Student: The surface this nanobody covers is mostly helix, with an adjoining loop, on a stretch of mitochondrial aspartate aminotransferase.

The target sequence is: MADRIISMRQSLVQLLAKEGSQRDWSHIVNQIGMFCFSGLTPEQVDRLTQDYSIYLTRDGRISIAGLSSSNVHHLAHAMHQVTK

The starting nanobody, numbered sequentially rather than by an antibody scheme, is: QVQLVESGGGLVQPGGSLRLSCAASGSVSILRSNGWYRQAPGKQRELVAHIINEYLIEYADSVKGRFTISRDNAKNTVYLQMNSLKPEDTAVYYCNEERYRLRRDGRPGYEIENSWGQGTQVTVSS

This is the structural model for those sequences.
Amino acid sequence: MADRIISMRQSLVQLLAKEGSQRDWSHIVNQIGMFCFSGLTPEQVDRLTQDYSIYLTRDGRISIAGLSSSNVHHLAHAMHQVTK
Amino acid sequence: QVQLVESGGGLVQPGGSLRLSCAASGSVSILRSNGWYRQAPGKQRELVAHIINEYLIEYADSVKGRFTISRDNAKNTVYLQMNSLKPEDTAVYYCNEERYRLRRDGRPGYEIENSWGQGTQVTVSS
């Protein structure tokens, strides 16, 4: 559902801000569709996999449709750790 | 800074219901989260319910199944529906809002603004 997708994009940015991120994540909110181009480098994606067991394609796309209360906090934490 | 005003508190018998409202003044923020906290005499303030959006809601174990947090974005108002009230629910209830926005000083990152209401008394007694 489009409303859920929009809400999860917004929540991801809020959680990144709460983690203390120093980056502009506006592109996450401004994109549309079920996938988000995160802006992570392939090296940062590798660290997500290795250190946090988070598996993205190396171009950094995130399935927004796959986000839920069970994983979004972990994702935001990990994204902050690999980009700080 | 946003101002938060709670209402809907009062005296109610055990088993009764109350609906608290928290009205926010100022412009609407799309990046925000809201919470209800309570503080009984002699105790520390504790989280009761927290909402990021309708899909990301958290409750304290002691109120699960009895309390429901909701938010009406058009009215800038957050609600706490309290059912099956018990004497242990007696406290001053405070609403809270965290707002997130990009820094305006040219540096990257977000500012987080945390706002609190002044509280509304809920008393559950025979």

How do they meet?

Tutor: All structures and binding outcomes here are computed, and none is measured. The binder's CDR2 lies along the target helix from R4 to L15, while CDR1 meets target Q10 and Q14. CDR3 covers the helix around target A17 and K18 and reaches the loop from Q22 to W25. Each mutant is made from, and compared with, the best so far, our working design.

Student: If N53R/L56N/R103F were built, would it beat the starting design?

Tutor: Probably not; it is predicted to fall far short. Originally, binder N53 hydrogen-bonds to target S11 and the S7 backbone, L56 rests against target M8, S69 and V72, and R103 has no lasting partner. The mutant cannot be placed reliably, so disruption of CDR2 is only an inference.

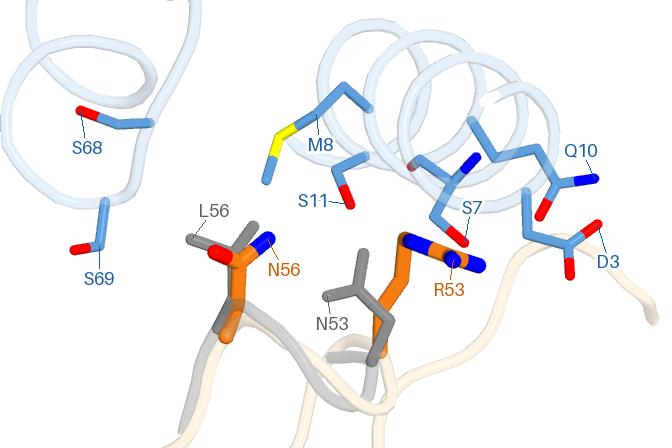
L56N and N53R laid onto the earlier pose near target S7, M8, S11 and S69, with old side chains gray, new ones orange and target residues blue. Here and below, any dashes link polar atoms that lie close in one sampled model; a bond that most other predictions lack is treated as absent in the text.

Student: Tell me plainly, does L56E/L102A/P108T help or harm binding?

Tutor: It harms predicted binding. Binder L102 and P108 normally lean on target D24 and Q22, and no dependable arrangement emerges for the mutant. A charge beside the target's nonpolar M8 and V72 may be part of the cost.

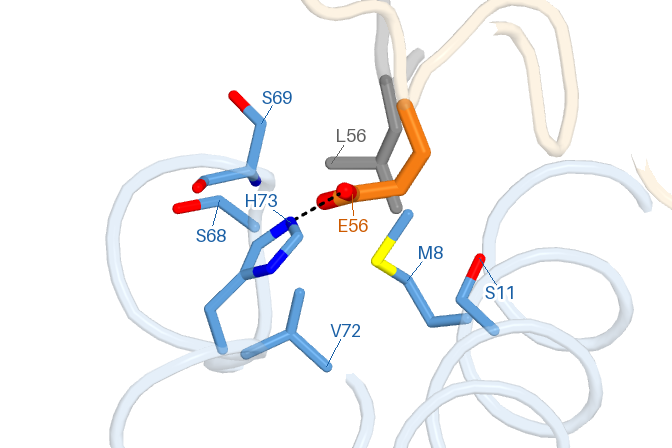
L56E beside target M8, S69, V72 and H73.

Student: Would one expect N53A/I112V to bind less well?

Tutor: Yes, weaker binding is predicted. Binder A53 still touches target S7 but lacks the amide that hydrogen-bonds to S7 and S11, a plausible loss. Binder I112 grazes target A17 and K18, whereas valine grazes only A17.

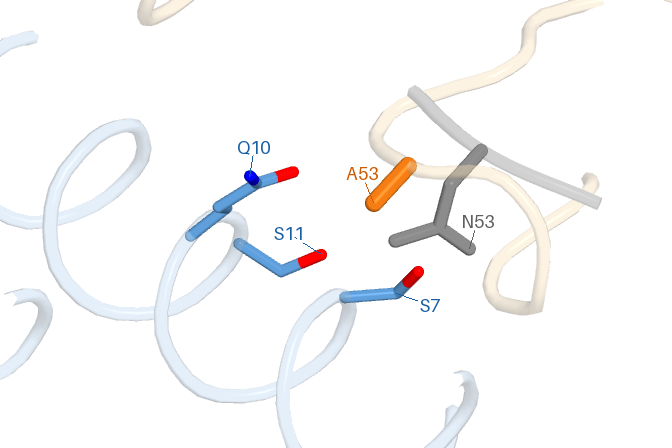
N53A beside target S7, Q10 and S11.

Student: What would you anticipate from E98P/P108G?

Tutor: A steep predicted decline. Binder E98 forms a salt bridge with target K18, and P108 meets target Q22. The mutant's placement is uncertain, but adding one proline and removing another could reshape CDR3, quite apart from the lost charge.

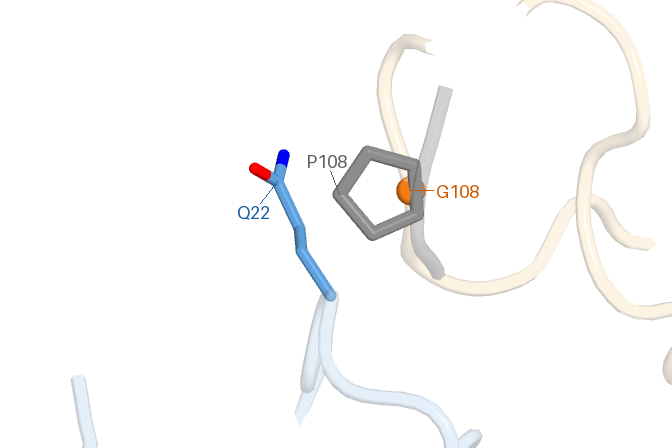
P108G beside target Q22.

Student: Would Y55D/L102Q outdo the working design?

Tutor: Probably not; it is computed to be far weaker. Binder Y55 lies against target R4, S7 and M8, and L102 against target D24. There is no trustworthy new pose, though aspartate plausibly offers too little surface to replace the ring, even with an arginine nearby.

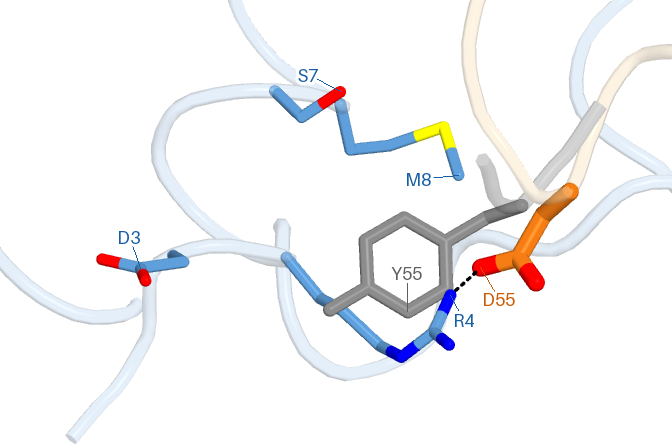
Y55D beside target D3, R4, S7 and M8.

Student: Does Y55S/P108Q help or hurt?

Tutor: It hurts, by prediction. Binder Q108 keeps the contact with target Q22, but the small S55 only brushes target M8 and S69. Binder N53 also loses its bond to the target S7 backbone, and L56 its contact with target M8, suggesting that the ring helps seat its neighbours.

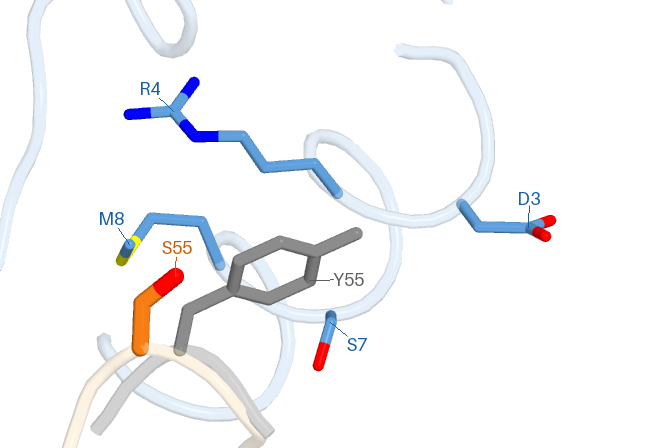
Y55S near target R4, S7 and M8.

Student: Is weaker binding predicted for I52E/L56V/L102I?

Tutor: Yes, that is the prediction. Binder I52 sits against target S11 and L15; glutamate keeps L15, hydrogen-bonds to target Q14 and pairs with target K18. Binder V56 retains leucine's partners, while I102 hardly reaches target D24. Perhaps the new polar bonds fail to repay the cost of stripping water from a charge.

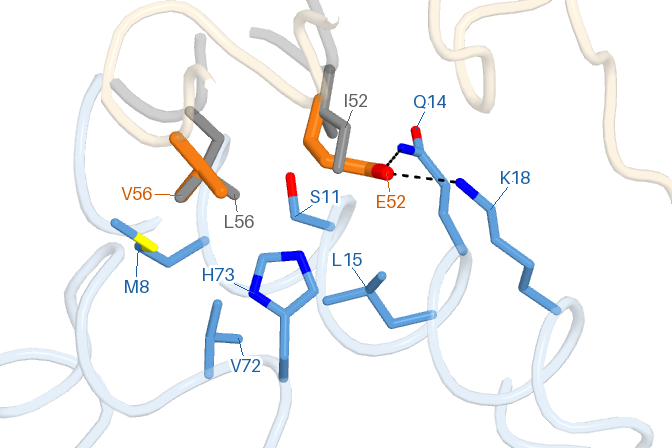
L56V and I52E among target M8, S11, Q14, L15 and K18.

Student: What outcome would you expect for L56T/E58D?

Tutor: A predicted improvement, so this becomes the working design. Binder T56 trades leucine's contacts with target M8, S69 and V72 for a snug hydrogen bond to S11. Binder D58 hydrogen-bonds to target H73, where the longer glutamate has no steady partner. Short polar groups seem to fit here, though neither mutation is isolated. CDR3 also adjusts: I112 settles against target A17 and K18, while Y110 releases target A17 and W25.

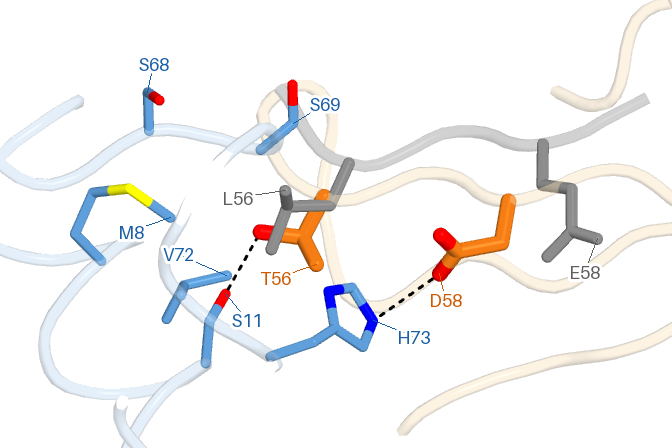
L56T and E58D near target M8, S11, S69 and H73.

Student: Would L31R/Y55R/Y100L beat this new working design?

Tutor: Probably not; modelled binding is far poorer. Binder residue 31 leaves target Q10 and Q14 to hydrogen-bond with N30. Binder Y100 covers target Q14, A17 and K18, whereas leucine only skims the helix. Binder R55 keeps the ring's partners but brings positive charge beside target R4. Any of these could contribute.

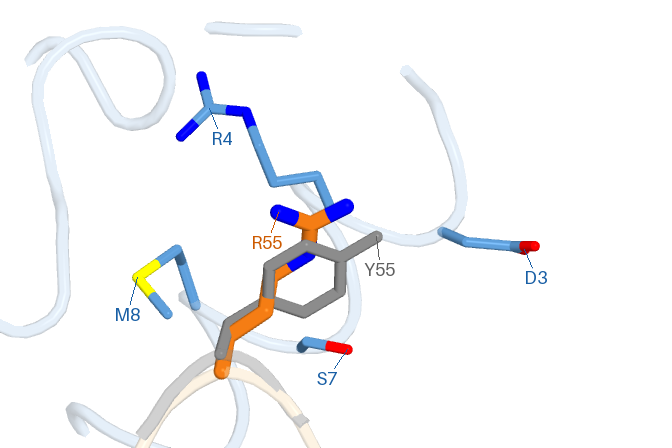
Y55R beside target D3, R4, S7 and M8.

Student: Is Y55F/Y100I a help or a harm?

Tutor: A harm to predicted binding. Binder F55 keeps tyrosine's contacts with target R4 and S7. Binder I100 holds target Q14 and A17 but misses K18, and binder I112 lets go of A17 and K18. Thinner coverage of that end of the helix may be responsible.

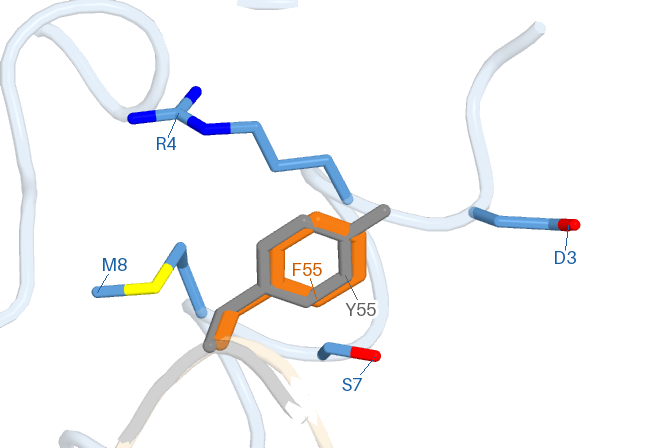
Y55F near target R4, S7 and M8.

Student: Would Y55F/E98L be expected to bind less well?

Tutor: Yes, much weaker binding is predicted. Binder residue 55 loses only a hydroxyl, while L98 cannot form glutamate's salt bridge to target K18. With no reliable pose, the contacts cannot show how leucine fits among these neighbours.

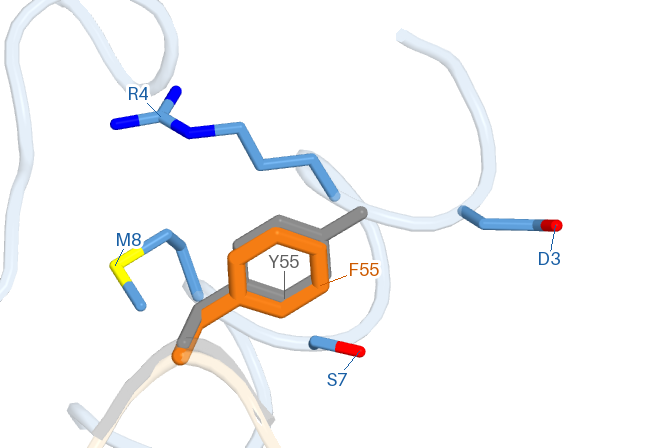
Y55F with target D3, R4, S7 and M8.

Student: And if one tried I30T/L31I/Y100L?

Tutor: A decline is expected. Binder residue 30 loses its faint touch on target Q10, and I31 only grazes Q14, where leucine rests on both. Binder L100 meets target V13 instead of Q14, A17 and K18. Leucine and isoleucine are equally large, so branching may matter at binder position 31.

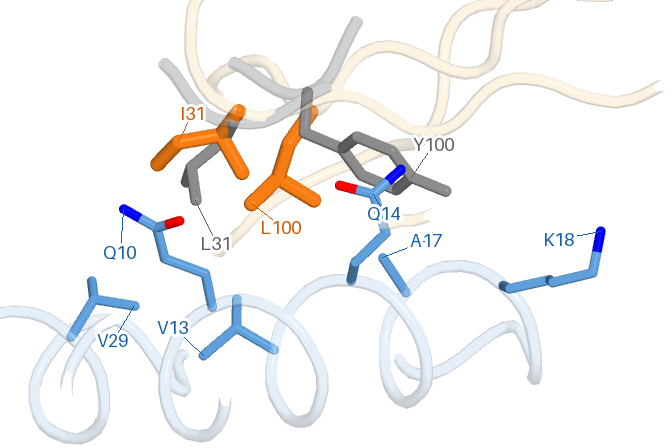
Y100L and L31I near target Q10, V13, Q14, A17 and K18.

Student: Assuming Y55D/Y110K were made, would it be expected to bind better?

Tutor: Probably not; the prediction is far worse. The binder gives up the ring lying on target R4 and S7 and the ring on target V13. Charged replacements may cover those spots poorly, but the mutant's position is too uncertain to tell.

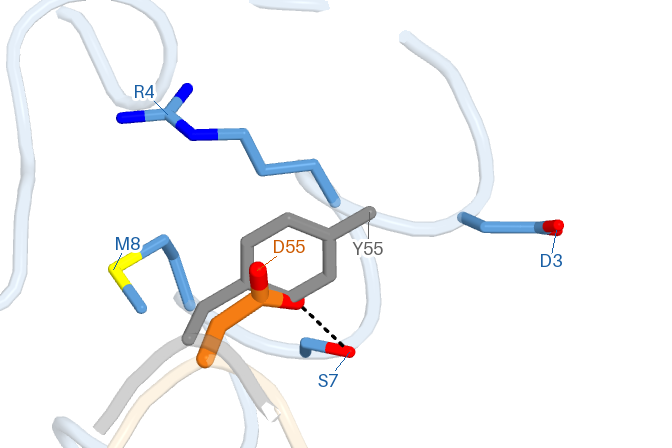
Y55D near target R4, S7 and M8.

Student: Plainly, does L31Y/S33T help or harm?

Tutor: It greatly harms computed binding. Binder T33 turns serine's glancing contact with target Q14 into a hydrogen bond, but Y31 leaves target Q10 and Q14 for V29. Binder I112 also loses target A17 and K18. Tyrosine may be too bulky for leucine's place on the helix.

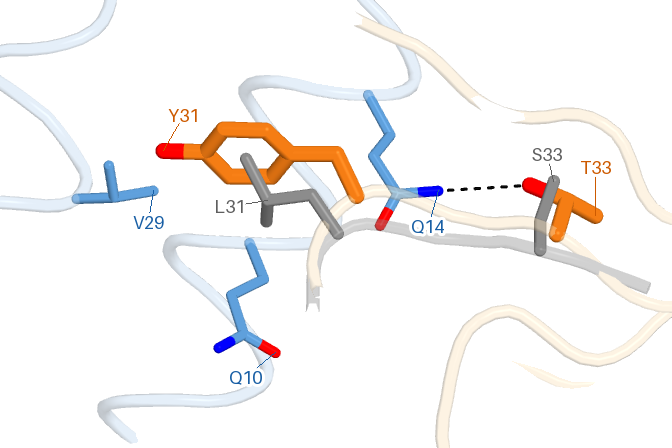
L31Y and S33T near target Q10, Q14 and V29.

Student: Is I30Y/G109P expected to bind less well?

Tutor: Yes, far less well in the prediction. Binder Y30 loses the light contact with target Q10, and P109 meets target V13, whereas glycine skims the target's Q22 to D24. The binder shifts, gaining backbone bonds to target S69 and W25 but losing D58's bond to target H73. Proline's rigidity may redirect CDR3.

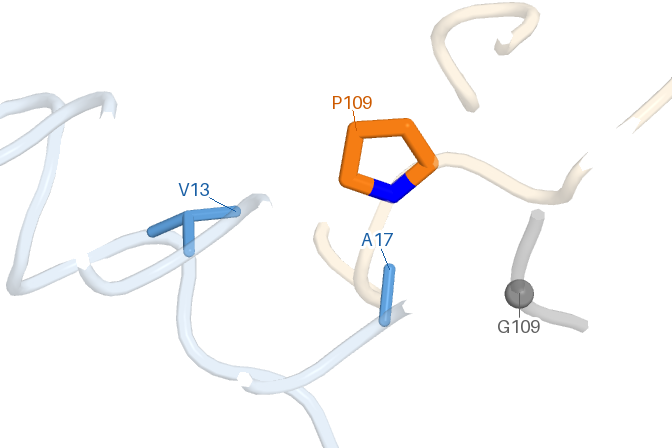
G109P near target V13 and A17, with the old binder laid onto the new pose.

Student: What would you anticipate for I30L/Y55V?

Tutor: A drop in predicted binding. Binder residue 30 stays marginal, while V55 touches target S7 and M8 but not R4. Valine is nonpolar, yet may lack the reach of a ring.

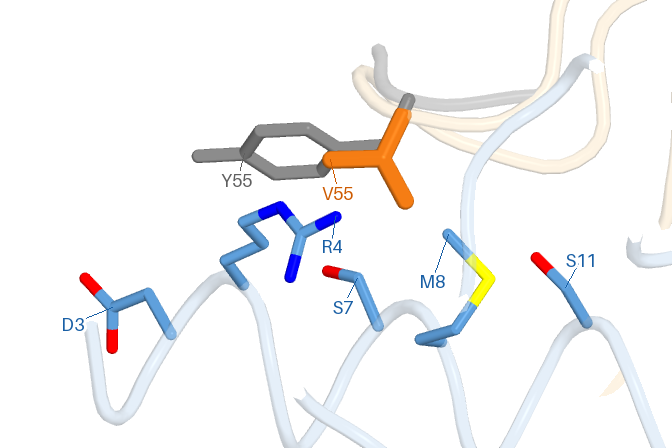
Y55V near target R4, S7, M8 and S11.

Student: Would I52Y/N53L/Y55T surpass the working design?

Tutor: Probably not; it is predicted to trail badly, and it has no convincing placement. The binder gains bulk where I52 meets target S11 and L15, and loses both N53's hydrogen-bonding amide and the ring over target R4 and S7. Their effects cannot be separated.

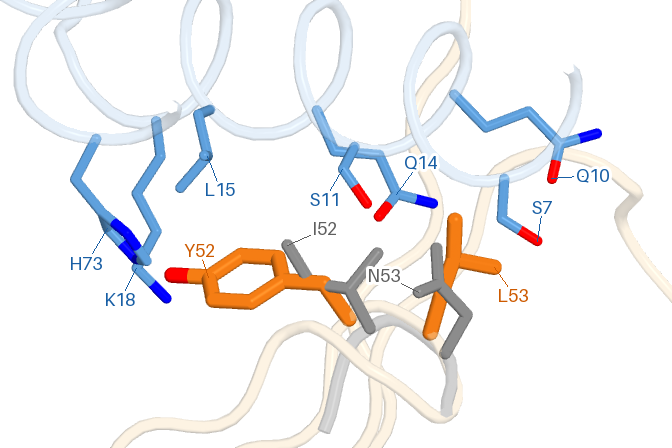
N53L and I52Y near target S7, S11, Q14 and L15.

Student: Does Y55F/E98L/Y100I help or harm?

Tutor: It helps predicted binding and becomes the working design. Binder L98 gives up the salt bridge to target K18, but lies against A17 and makes a backbone hydrogen bond to Q14. Binder I100 exchanges target K18 for V13, and F55 adds target M8. Binder H50 now contacts K18, and S33 bonds to Q14 as R32's backbone bond is lost.

Both Y55F/Y100I and Y55F/E98L are predicted losses, so in this background the mutations at 98 and 100 depend on each other. Perhaps together they form a compact nonpolar face that fits the helix.

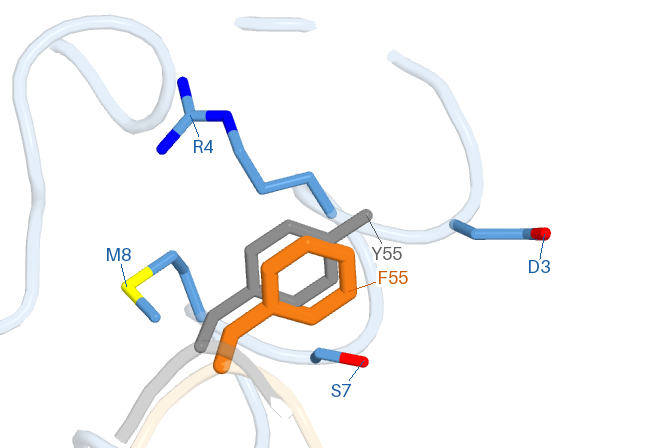
Y55F alongside target D3, R4, S7 and M8.

Student: Would one expect F55Y/R103S to bind less well than that?

Tutor: No, better binding is expected, and both mutations are kept. Binder Y55 covers target R4, S7 and M8 just as phenylalanine does. Binder S103 replaces arginine's salt bridge to target D24 with hydrogen bonds to D24 and S26, keeping the backbone bonds to target S26 and N30. A small hydroxyl may suit this edge of the loop, though the restored tyrosine could contribute too.

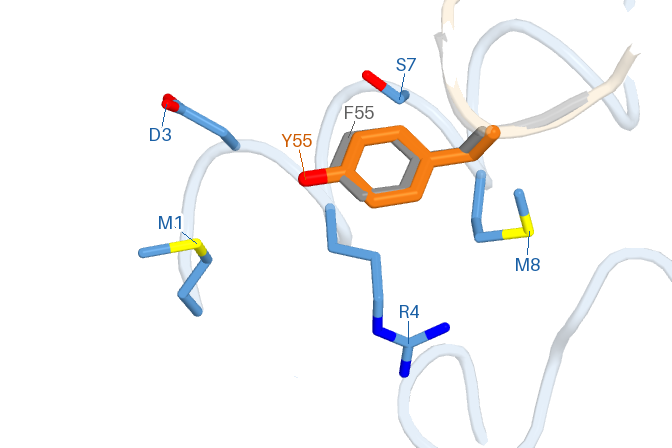
F55Y near target M1, R4, S7 and M8.

Student: Which design is best overall?

Tutor: That one, which carries L56T/E58D/E98L/Y100I/R103S and is predicted to bind far better than the start.

Its sequence is: QVQLVESGGGLVQPGGSLRLSCAASGSVSILRSNGWYRQAPGKQRELVAHIINEYTIDYADSVKGRFTISRDNAKNTVYLQMNSLKPEDTAVYYCNELRIRLSRDGRPGYEIENSWGQGTQVTVSS

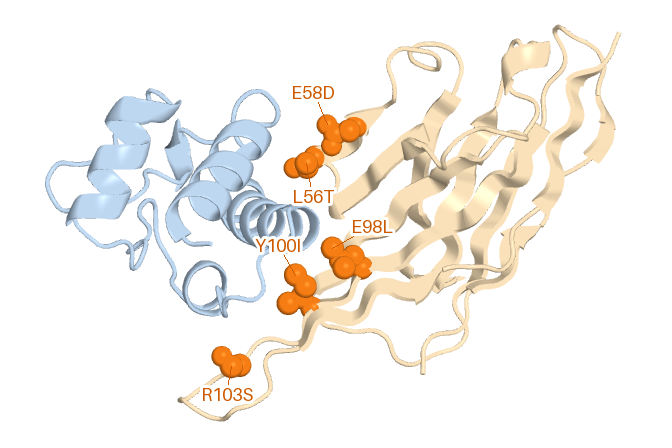
The whole final complex, with the target pale blue, the binder pale orange and side chains that differ from the start as orange spheres.

Student: So what does this target want from a binder?

Tutor: The predictions favor nonpolar side chains fitted along the helix, interspersed with short hydrogen-bonding ones. In CDR2, that means an aromatic ring at 55 over target R4, S7 and M8, and I52 against target S11, Q14 and L15. Binder N53 and T56 bond to target S11, and D58 to target H73. Around target V13, Q14 and A17, they favor binder L31 with L98 and I100 as a pair, while binder S103 meets target D24 and S26.

They disfavor mutants with small or charged residues at binder 55, replacements for L31, I52 or N53, proline at 98 or 109, or only half of the pair at 98 and 100. Because these mutations come in groups, each preference is an inference. An added hydrogen bond or salt bridge is no assurance of better predicted binding, especially when close contact with the helix is lost.